Side-chain changes in a minibinder against a Massilia DUF6968 protein

A phenylalanine on a β-strand was the landmark of the modelled binding site on the target, a DUF6968 domain-containing protein from unclassified Massilia. The site also included aspartate-bearing loops and a leucine-rich helical surface.

Target sequence: MRTDTPRFIASQSILWLHADGTETMIEARIGEPYQVDARTWACPAALEGVDGRYPDIFGDGSMQALSLAMGLIATRLGHMLENDAQLVYPEDRSPWNGATFGVANPAPKRIHQRDD

Starting binder, 69 residues: SEEEEREELKYDLFVFELIIDILLENDVDKKLIIAQMKKDVKEGAKKSKEHAKAFKKVYDKYLKLILSN

Folding the sequences together gives this model.
């Protein structure tokens, strides 16, 4: 099931630079979680320019549905980076990295972050 | 084209399975995972007979996995 009228509440534009010099604008989007029934919430998600609109992601509550939807987007962008996709911020073409989505990640491992 | 339709189906199946895998990796409640799969099969089946058949096979595979654990 996928709500026909999602209220998107968060987004991130990412520019995908292809090897042939073409560019694809990616829009990562999260919609407002909504209640499906007494114990099920759903969160709309999209990665336009790559996967498009996803099925709404179910969770036990709005927090879980949101977290899982963020995780889906982060996972797919992570796959792209692992496959050598060049992802940059559209404004200045500086490298984009998944750390900017840290809300959906577990607590970082401190032993690898010495320059805090 | 027929090739474009086959590529679309492969991609849709990839997303369908990825979502299930994410739910499993996060120890989401089994009943909720099954509910997710049922709604996604129903939605995927609207696209074509080929989608319906392929999504059903994936659903049956994961349902068996979920119920055996």
């Amino acid at each position: 099931m996928r709500t026909d009228t999602p209220r998107f509440i968060a987004s991130q534009s990412i520019l995908w630079l292809h090897a042939d010099g073409t560019e694809t604008m990616i829009e990562a989007r999260i919609g407002e979680p909504y209640q499906v029934d007494a114990r099920t919430w759903a969160c709309p998600a999209a990665l336009e320019g790559v996967d498009g609109r996803y099925p709404d992601i179910f969770g036990d509550g709005s927090m879980q549905a949101l977290s899982l939807a963020m995780g889906l987007i982060a996972t797919r962008l992570g796959h792209m980076l692992e496959n050598d996709a060049q992802l940059v911020y559209p404004e200045d073409r500086s490298p984009w990295n998944g750390a900017t989505f840290g809300v959906a990640n577990p607590a970082p491992k401190r032993i690898h972050q010495r320059d805090d | 084209s027929e090739e474009e339709e086959r590529e679309e189906l492969k991609y849709d199946l990839f997303v369908f399975e990825l979502i299930i895998d994410i739910l499993l990796e996060n120890d989401v409640d089994k009943k909720l995972i099954i509910a997710q799969m049922k709604k996604d099969v129903k939605e995927g089946a609207k696209k074509s007979k080929e989608h319906a058949k392929a999504f059903k096979k994936v659903y049956d595979k994961y349902l068996k996995l979920i119920l055996s654990n």

In the starting model, the binder's second helix lay against that phenylalanine, Phe58, while its first helix covered target Leu68, Leu72 and Arg76 and reached Asp51. All structures and effects described here came from computational prediction, and none was measured. Each variant was built on the best design so far, and its changes were carried forward only where stated.

(1) Ile22→Ser was expected to weaken binding. The isoleucine, in the binder's first helix, had rested against target Leu72, which the serine hardly reached. A small polar side chain probably left this hydrophobic surface poorly covered.

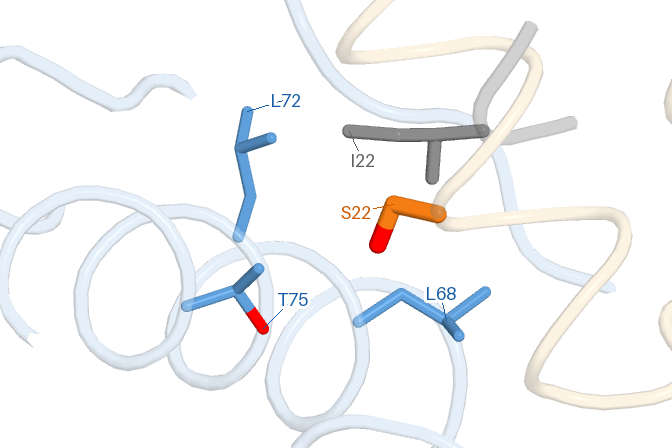
Binder Ile22→Ser near target Leu68, Leu72 and Thr75, with the old side chain gray, the new one orange and target residues blue. Throughout, dashed lines are the polar contacts of just the one model drawn; the text follows the consensus of the predictions, so the two can differ.

(2) Ile22→Ser + Asp40→Ile, compared with the best design so far, was predicted to reduce affinity sharply. The binder shifted, and Ser22 now hydrogen-bonded to target Thr75 and the backbone of Gly71 and Leu72. In the second helix, however, position 40 left target Pro55 and Leu32 left target Thr40 and Phe58, while binder Tyr11 lost its bond to the side chain of target Asp51. Comparison with variant 1 suggested that replacing Asp40 added to the cost.

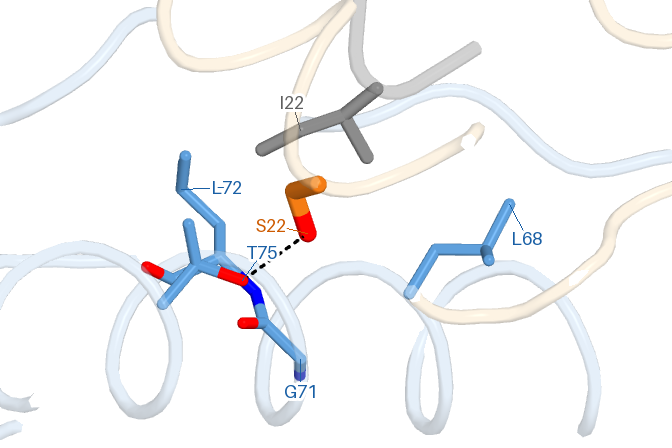
Binder Ile22→Ser with target Leu68, Gly71, Leu72 and Thr75.

(3) Ile19→Arg + Gln36→Lys: a much worse binder, by prediction. Ile19, in the first helix, had nestled among target Pro55, Ile57 and Leu72, and Gln36, in the second, had hydrogen-bonded to the backbone of target Asp56 and Phe58. The variant could not be placed reliably, so its contacts were unknown, although burying a charge in a nonpolar patch is generally costly.

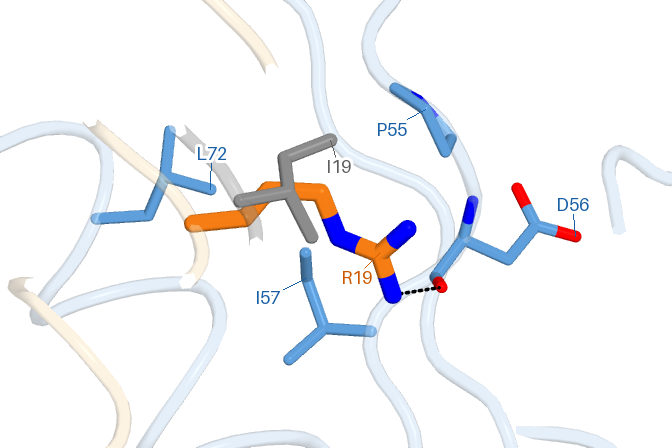
Binder Ile19→Arg with target Pro55, Asp56, Ile57 and Leu72.

(4) The binder bearing Ile19→Lys + Gln36→Ser was modelled to engage the target far less tightly than the best design so far. Again no dependable arrangement emerged. Lysine may have suited the nonpolar patch poorly, and serine may have been too short to reach the target backbone, but their effects could not be separated.

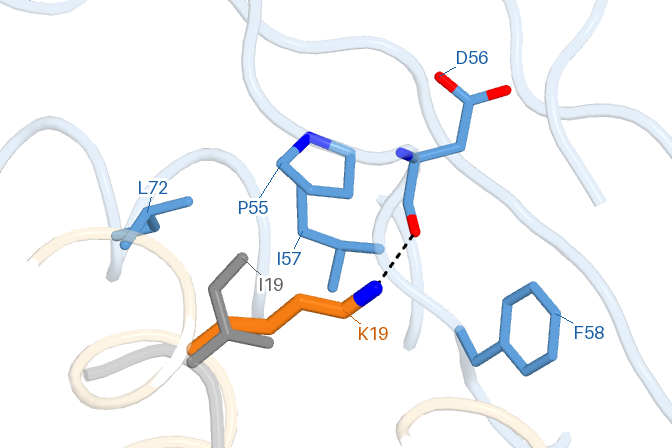
Binder Ile19→Lys with target Pro55, Ile57, Phe58 and Leu72.

(5) Following Glu43→Arg, the complex was predicted to be less stable. The glutamate, in the second helix, had made no lasting contact, whereas the arginine lay against target Arg2. Repulsion between these positive charges was the likely cause.

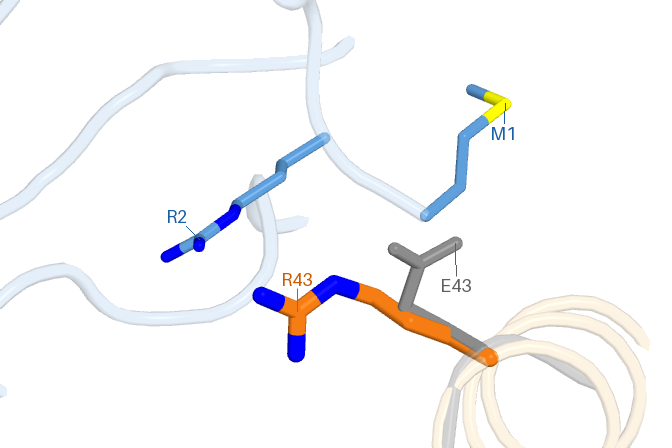
Binder Glu43→Arg with target Met1 and Arg2.

(6) Asp29→Ala + Leu32→Phe was expected to weaken binding greatly. Ala29, in a binder loop, gained contact with target Leu68. Phe32 still touched target Gly59 and Asp60 but lost the leucine's hold on Thr40 and Phe58, and binder Lys39 lost its bond to the target backbone. The ring may have fitted poorly against the strand, though neither change was tested alone.

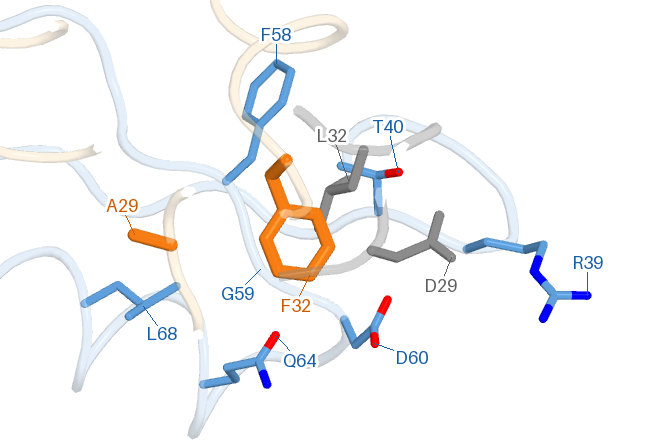
Binder Asp29→Ala + Leu32→Phe with target Thr40, Phe58, Gly59, Asp60 and Leu68.

(7) Tyr11→His was predicted to enhance affinity over the best design so far, and was carried forward. This first-helix position kept its hydrogen bond to the side chain of target Asp51 but gave up those to the backbone of Val50 and Asp51. Binder Val15 gained contact with target Asp51, and binder Ile22 with target Thr75. The smaller polar ring perhaps let the helix settle more comfortably beside the aspartate.

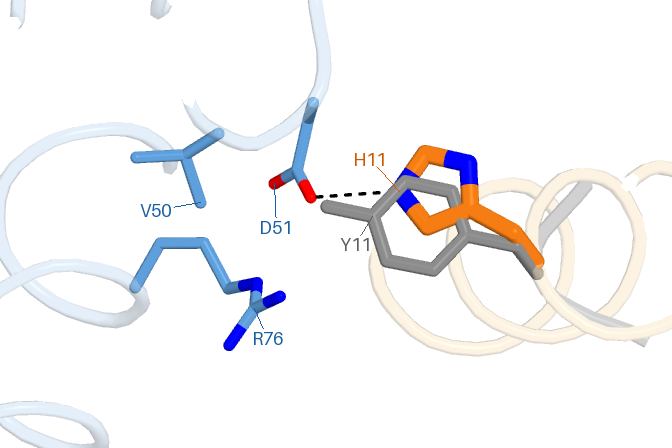
Binder Tyr11→His with target Val50, Asp51 and Arg76.

(8) Lys39→Met: no appreciable change in predicted binding. The lysine, in the second helix, had hydrogen-bonded to the backbone of target Asp56. Methionine lost that bond but stayed against target Phe58 and reached Met1, so added packing may have compensated.

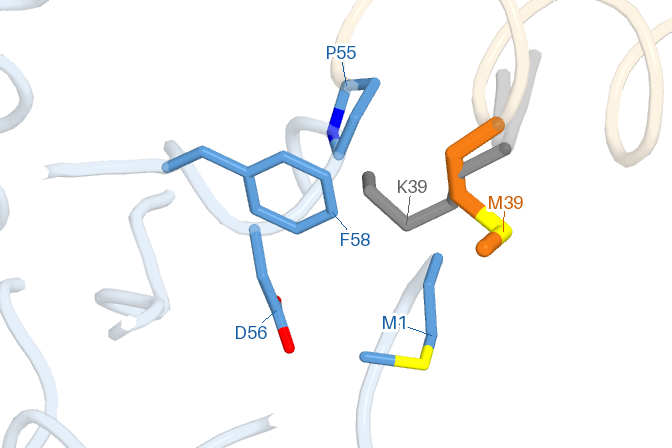
Binder Lys39→Met with target Met1, Asp56 and Phe58.

(9) The binder bearing Ala35→Lys + Lys39→Ile was modelled to engage the target about as tightly as the best design so far. In the second helix, Ala35 had touched only target Phe58, and lysine added a salt bridge to Asp37 and a hydrogen bond to Thr40. Ile39 lay against target Met1 and Phe58 without bonding to Asp56. Gains and losses may have cancelled, or both may have been small.

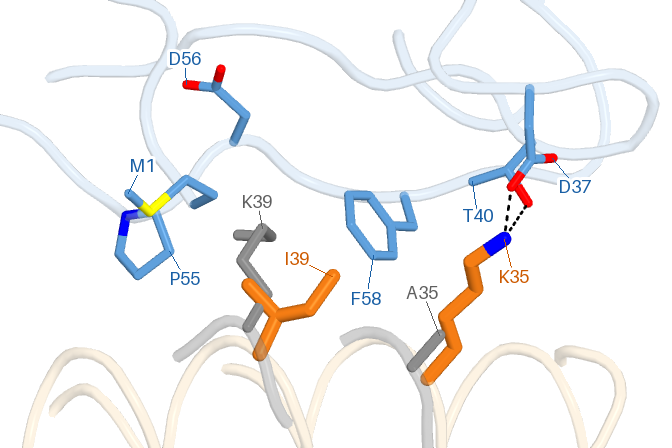
Binder Ala35→Lys + Lys39→Ile with target Met1, Asp37, Thr40, Asp56 and Phe58.

(10) Following Ile19→Tyr, the computed complex was less stable. Tyrosine kept contact with target Pro55 and Leu72 but not Ile57, and the binder shifted. Despite new contacts elsewhere, His11 traded the side chain of target Asp51 for its backbone as a hydrogen-bond partner, and binder Phe14 left target Arg76. The ring was probably too bulky for this patch.

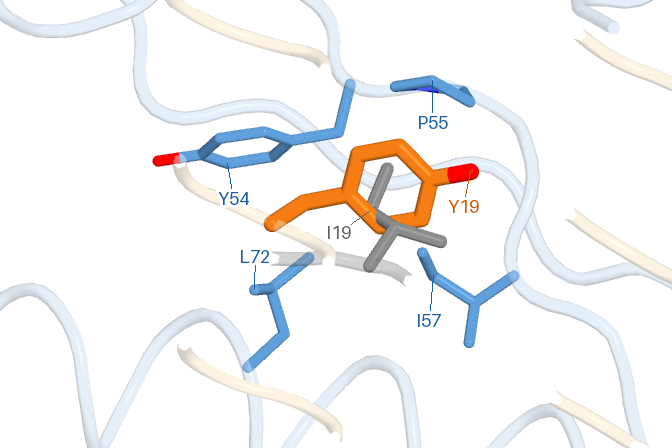
Binder Ile19→Tyr with target Tyr54, Pro55, Ile57 and Leu72.

(11) Leu18→Asp + Gln36→Met was expected to weaken binding severely. Leu18, in the first helix, had leaned on target Leu72 and Arg76, and no trustworthy placement was found for the variant. Aspartate would cover Leu72 poorly, and methionine could not reproduce the glutamine's hydrogen bonds, so either change may have contributed.

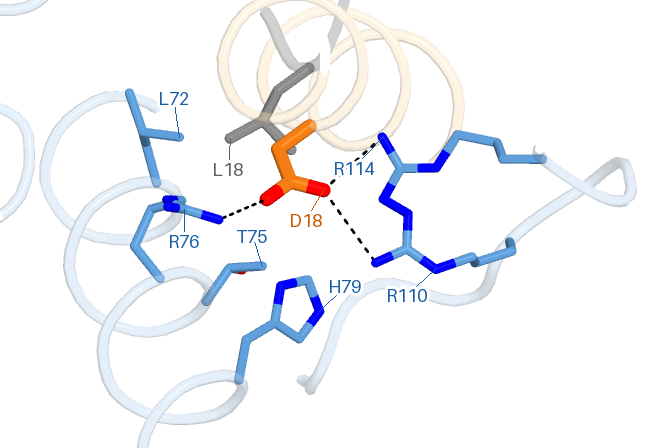
Binder Leu18→Asp with target Leu72, Thr75, Arg76 and His79.

(12) Ile19→Val, compared with the best design so far, was predicted roughly to preserve affinity. Valine met target Pro55, Ile57 and Leu72 just as isoleucine had. A compact, branched, nonpolar side chain appeared sufficient here.

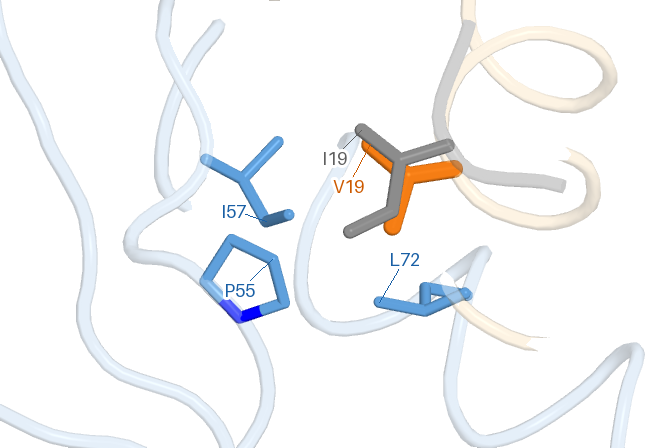
Binder Ile19→Val with target Pro55, Ile57 and Leu72.

(13) Val15→Ile + Ala35→Lys: a better binder in the prediction, with both changes carried forward. Ile15, in the first helix, offered a larger nonpolar surface to the valine's partners, target Asp51 and Tyr54, and binder Leu18 regained contact with target His79. Lys35 again paired with target Asp37 and hydrogen-bonded to Thr40 while lying against Phe58. This variant did not show how the gain was divided.

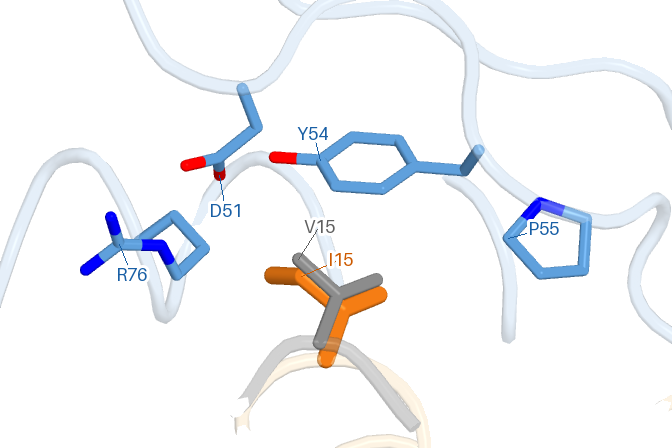
Binder Val15→Ile with target Asp51, Tyr54, Pro55 and Arg76.

(14) The binder bearing Phe14→Leu + Gln36→Met was modelled to engage the target less tightly than the best design so far. Leu14, in the first helix, only grazed target Arg76, where the aromatic ring had rested. Met36 stayed against target Phe58, but the bonds from binder positions 36 and 39 to the target backbone disappeared. Losses on either helix could have been responsible.

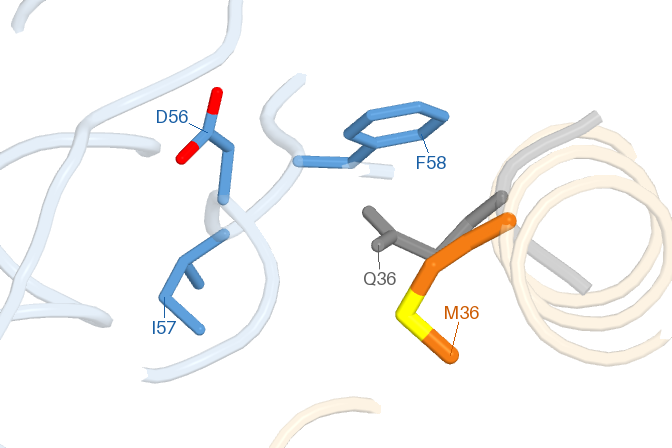
Binder Gln36→Met with target Asp56, Ile57 and Phe58.

(15) Following Lys35→Val, the complex was predicted to be less stable. Valine still touched target Phe58 but lacked the salt bridge to Asp37 and the hydrogen bond to Thr40, and binder Lys39 let go of target Asp56. This single change suggested that the lysine's reach and charge were useful.

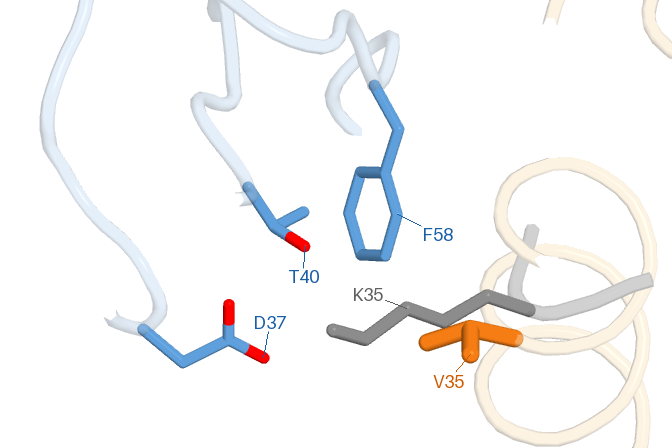
Binder Lys35→Val with target Asp37, Thr40 and Phe58.

(16) Ile22→Tyr + Lys39→Ser was expected to leave binding essentially unchanged. Tyrosine spread beyond target Leu72 to Leu68, Gly71 and Thr75 and hydrogen-bonded to that helix's backbone, while Ser39 bonded to the backbone of target Met1 instead of Asp56. Binder Leu18 and Asn26 parted from target His79 and Leu68, respectively, possibly offsetting the new contacts.

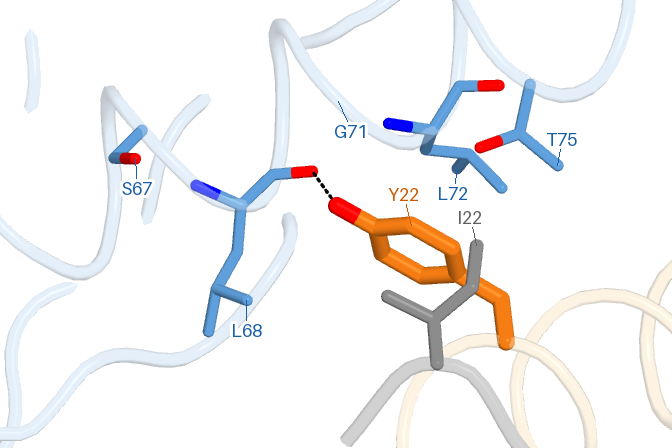
Binder Ile22→Tyr with target Leu68, Gly71, Leu72 and Thr75.

(17) Ile22→His + Lys39→Asn was predicted to keep affinity near that of the best design so far. Histidine covered target Gly71 and Leu72 and bonded to the backbone of Leu68 and Leu72. Asn39 switched its backbone partner from target Asp56 to Met1 and stayed against Phe58. Like tyrosine, histidine seemed large enough to stand in for Ile22.

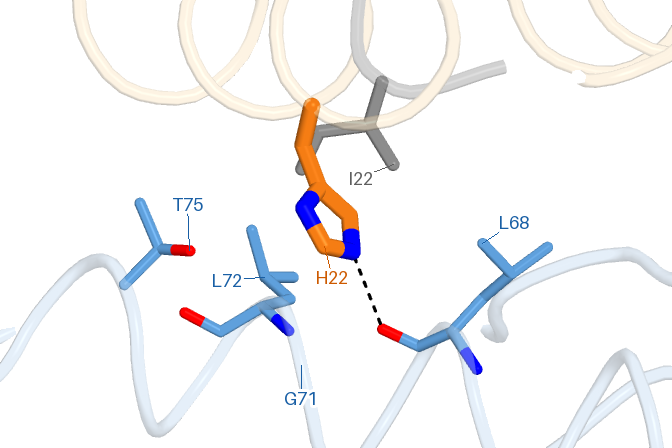
Binder Ile22→His with target Leu68, Gly71, Leu72 and Thr75.

The best design overall was variant 13, which carried Tyr11→His + Val15→Ile + Ala35→Lys. It was predicted to bind far better than the starting design, and its interface was modelled with confidence.

Final sequence: SEEEEREELKHDLFIFELIIDILLENDVDKKLIIKQMKKDVKEGAKKSKEHAKAFKKVYDKYLKLILSN

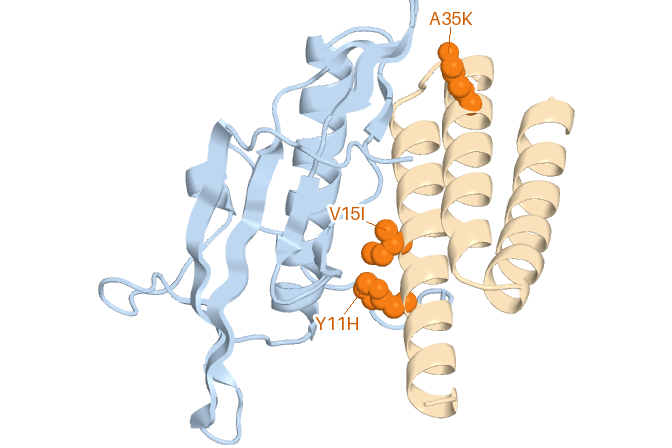
The final complex, with the target pale blue, the binder pale orange and side chains that differ from the start as orange spheres.

On the binder's first helix, the predictions favored a largely nonpolar face: Phe14 and Leu18 against the target helix around Arg76, Ile15 against Tyr54, and isoleucine or valine at position 19 among Pro55, Ile57 and Leu72. Position 22 appeared to need enough bulk to cover target Leu72, and histidine was preferred to tyrosine at position 11, beside target Asp51.

On the second helix, they favored surrounding target Phe58 with Leu32, with Gln36 bonded to the target backbone, and with Lys35 reaching Asp37 and Thr40. Binder position 39 tolerated several side chains, all of which kept contact with Phe58. The predictions disfavored tyrosine at binder position 19, serine at 22, valine at 35 and arginine at 43, next to target Arg2. On the less certain evidence of paired changes, they also disfavored charge at binder positions 18 or 19, phenylalanine at 32, and replacing Phe14, Gln36 or Asp40.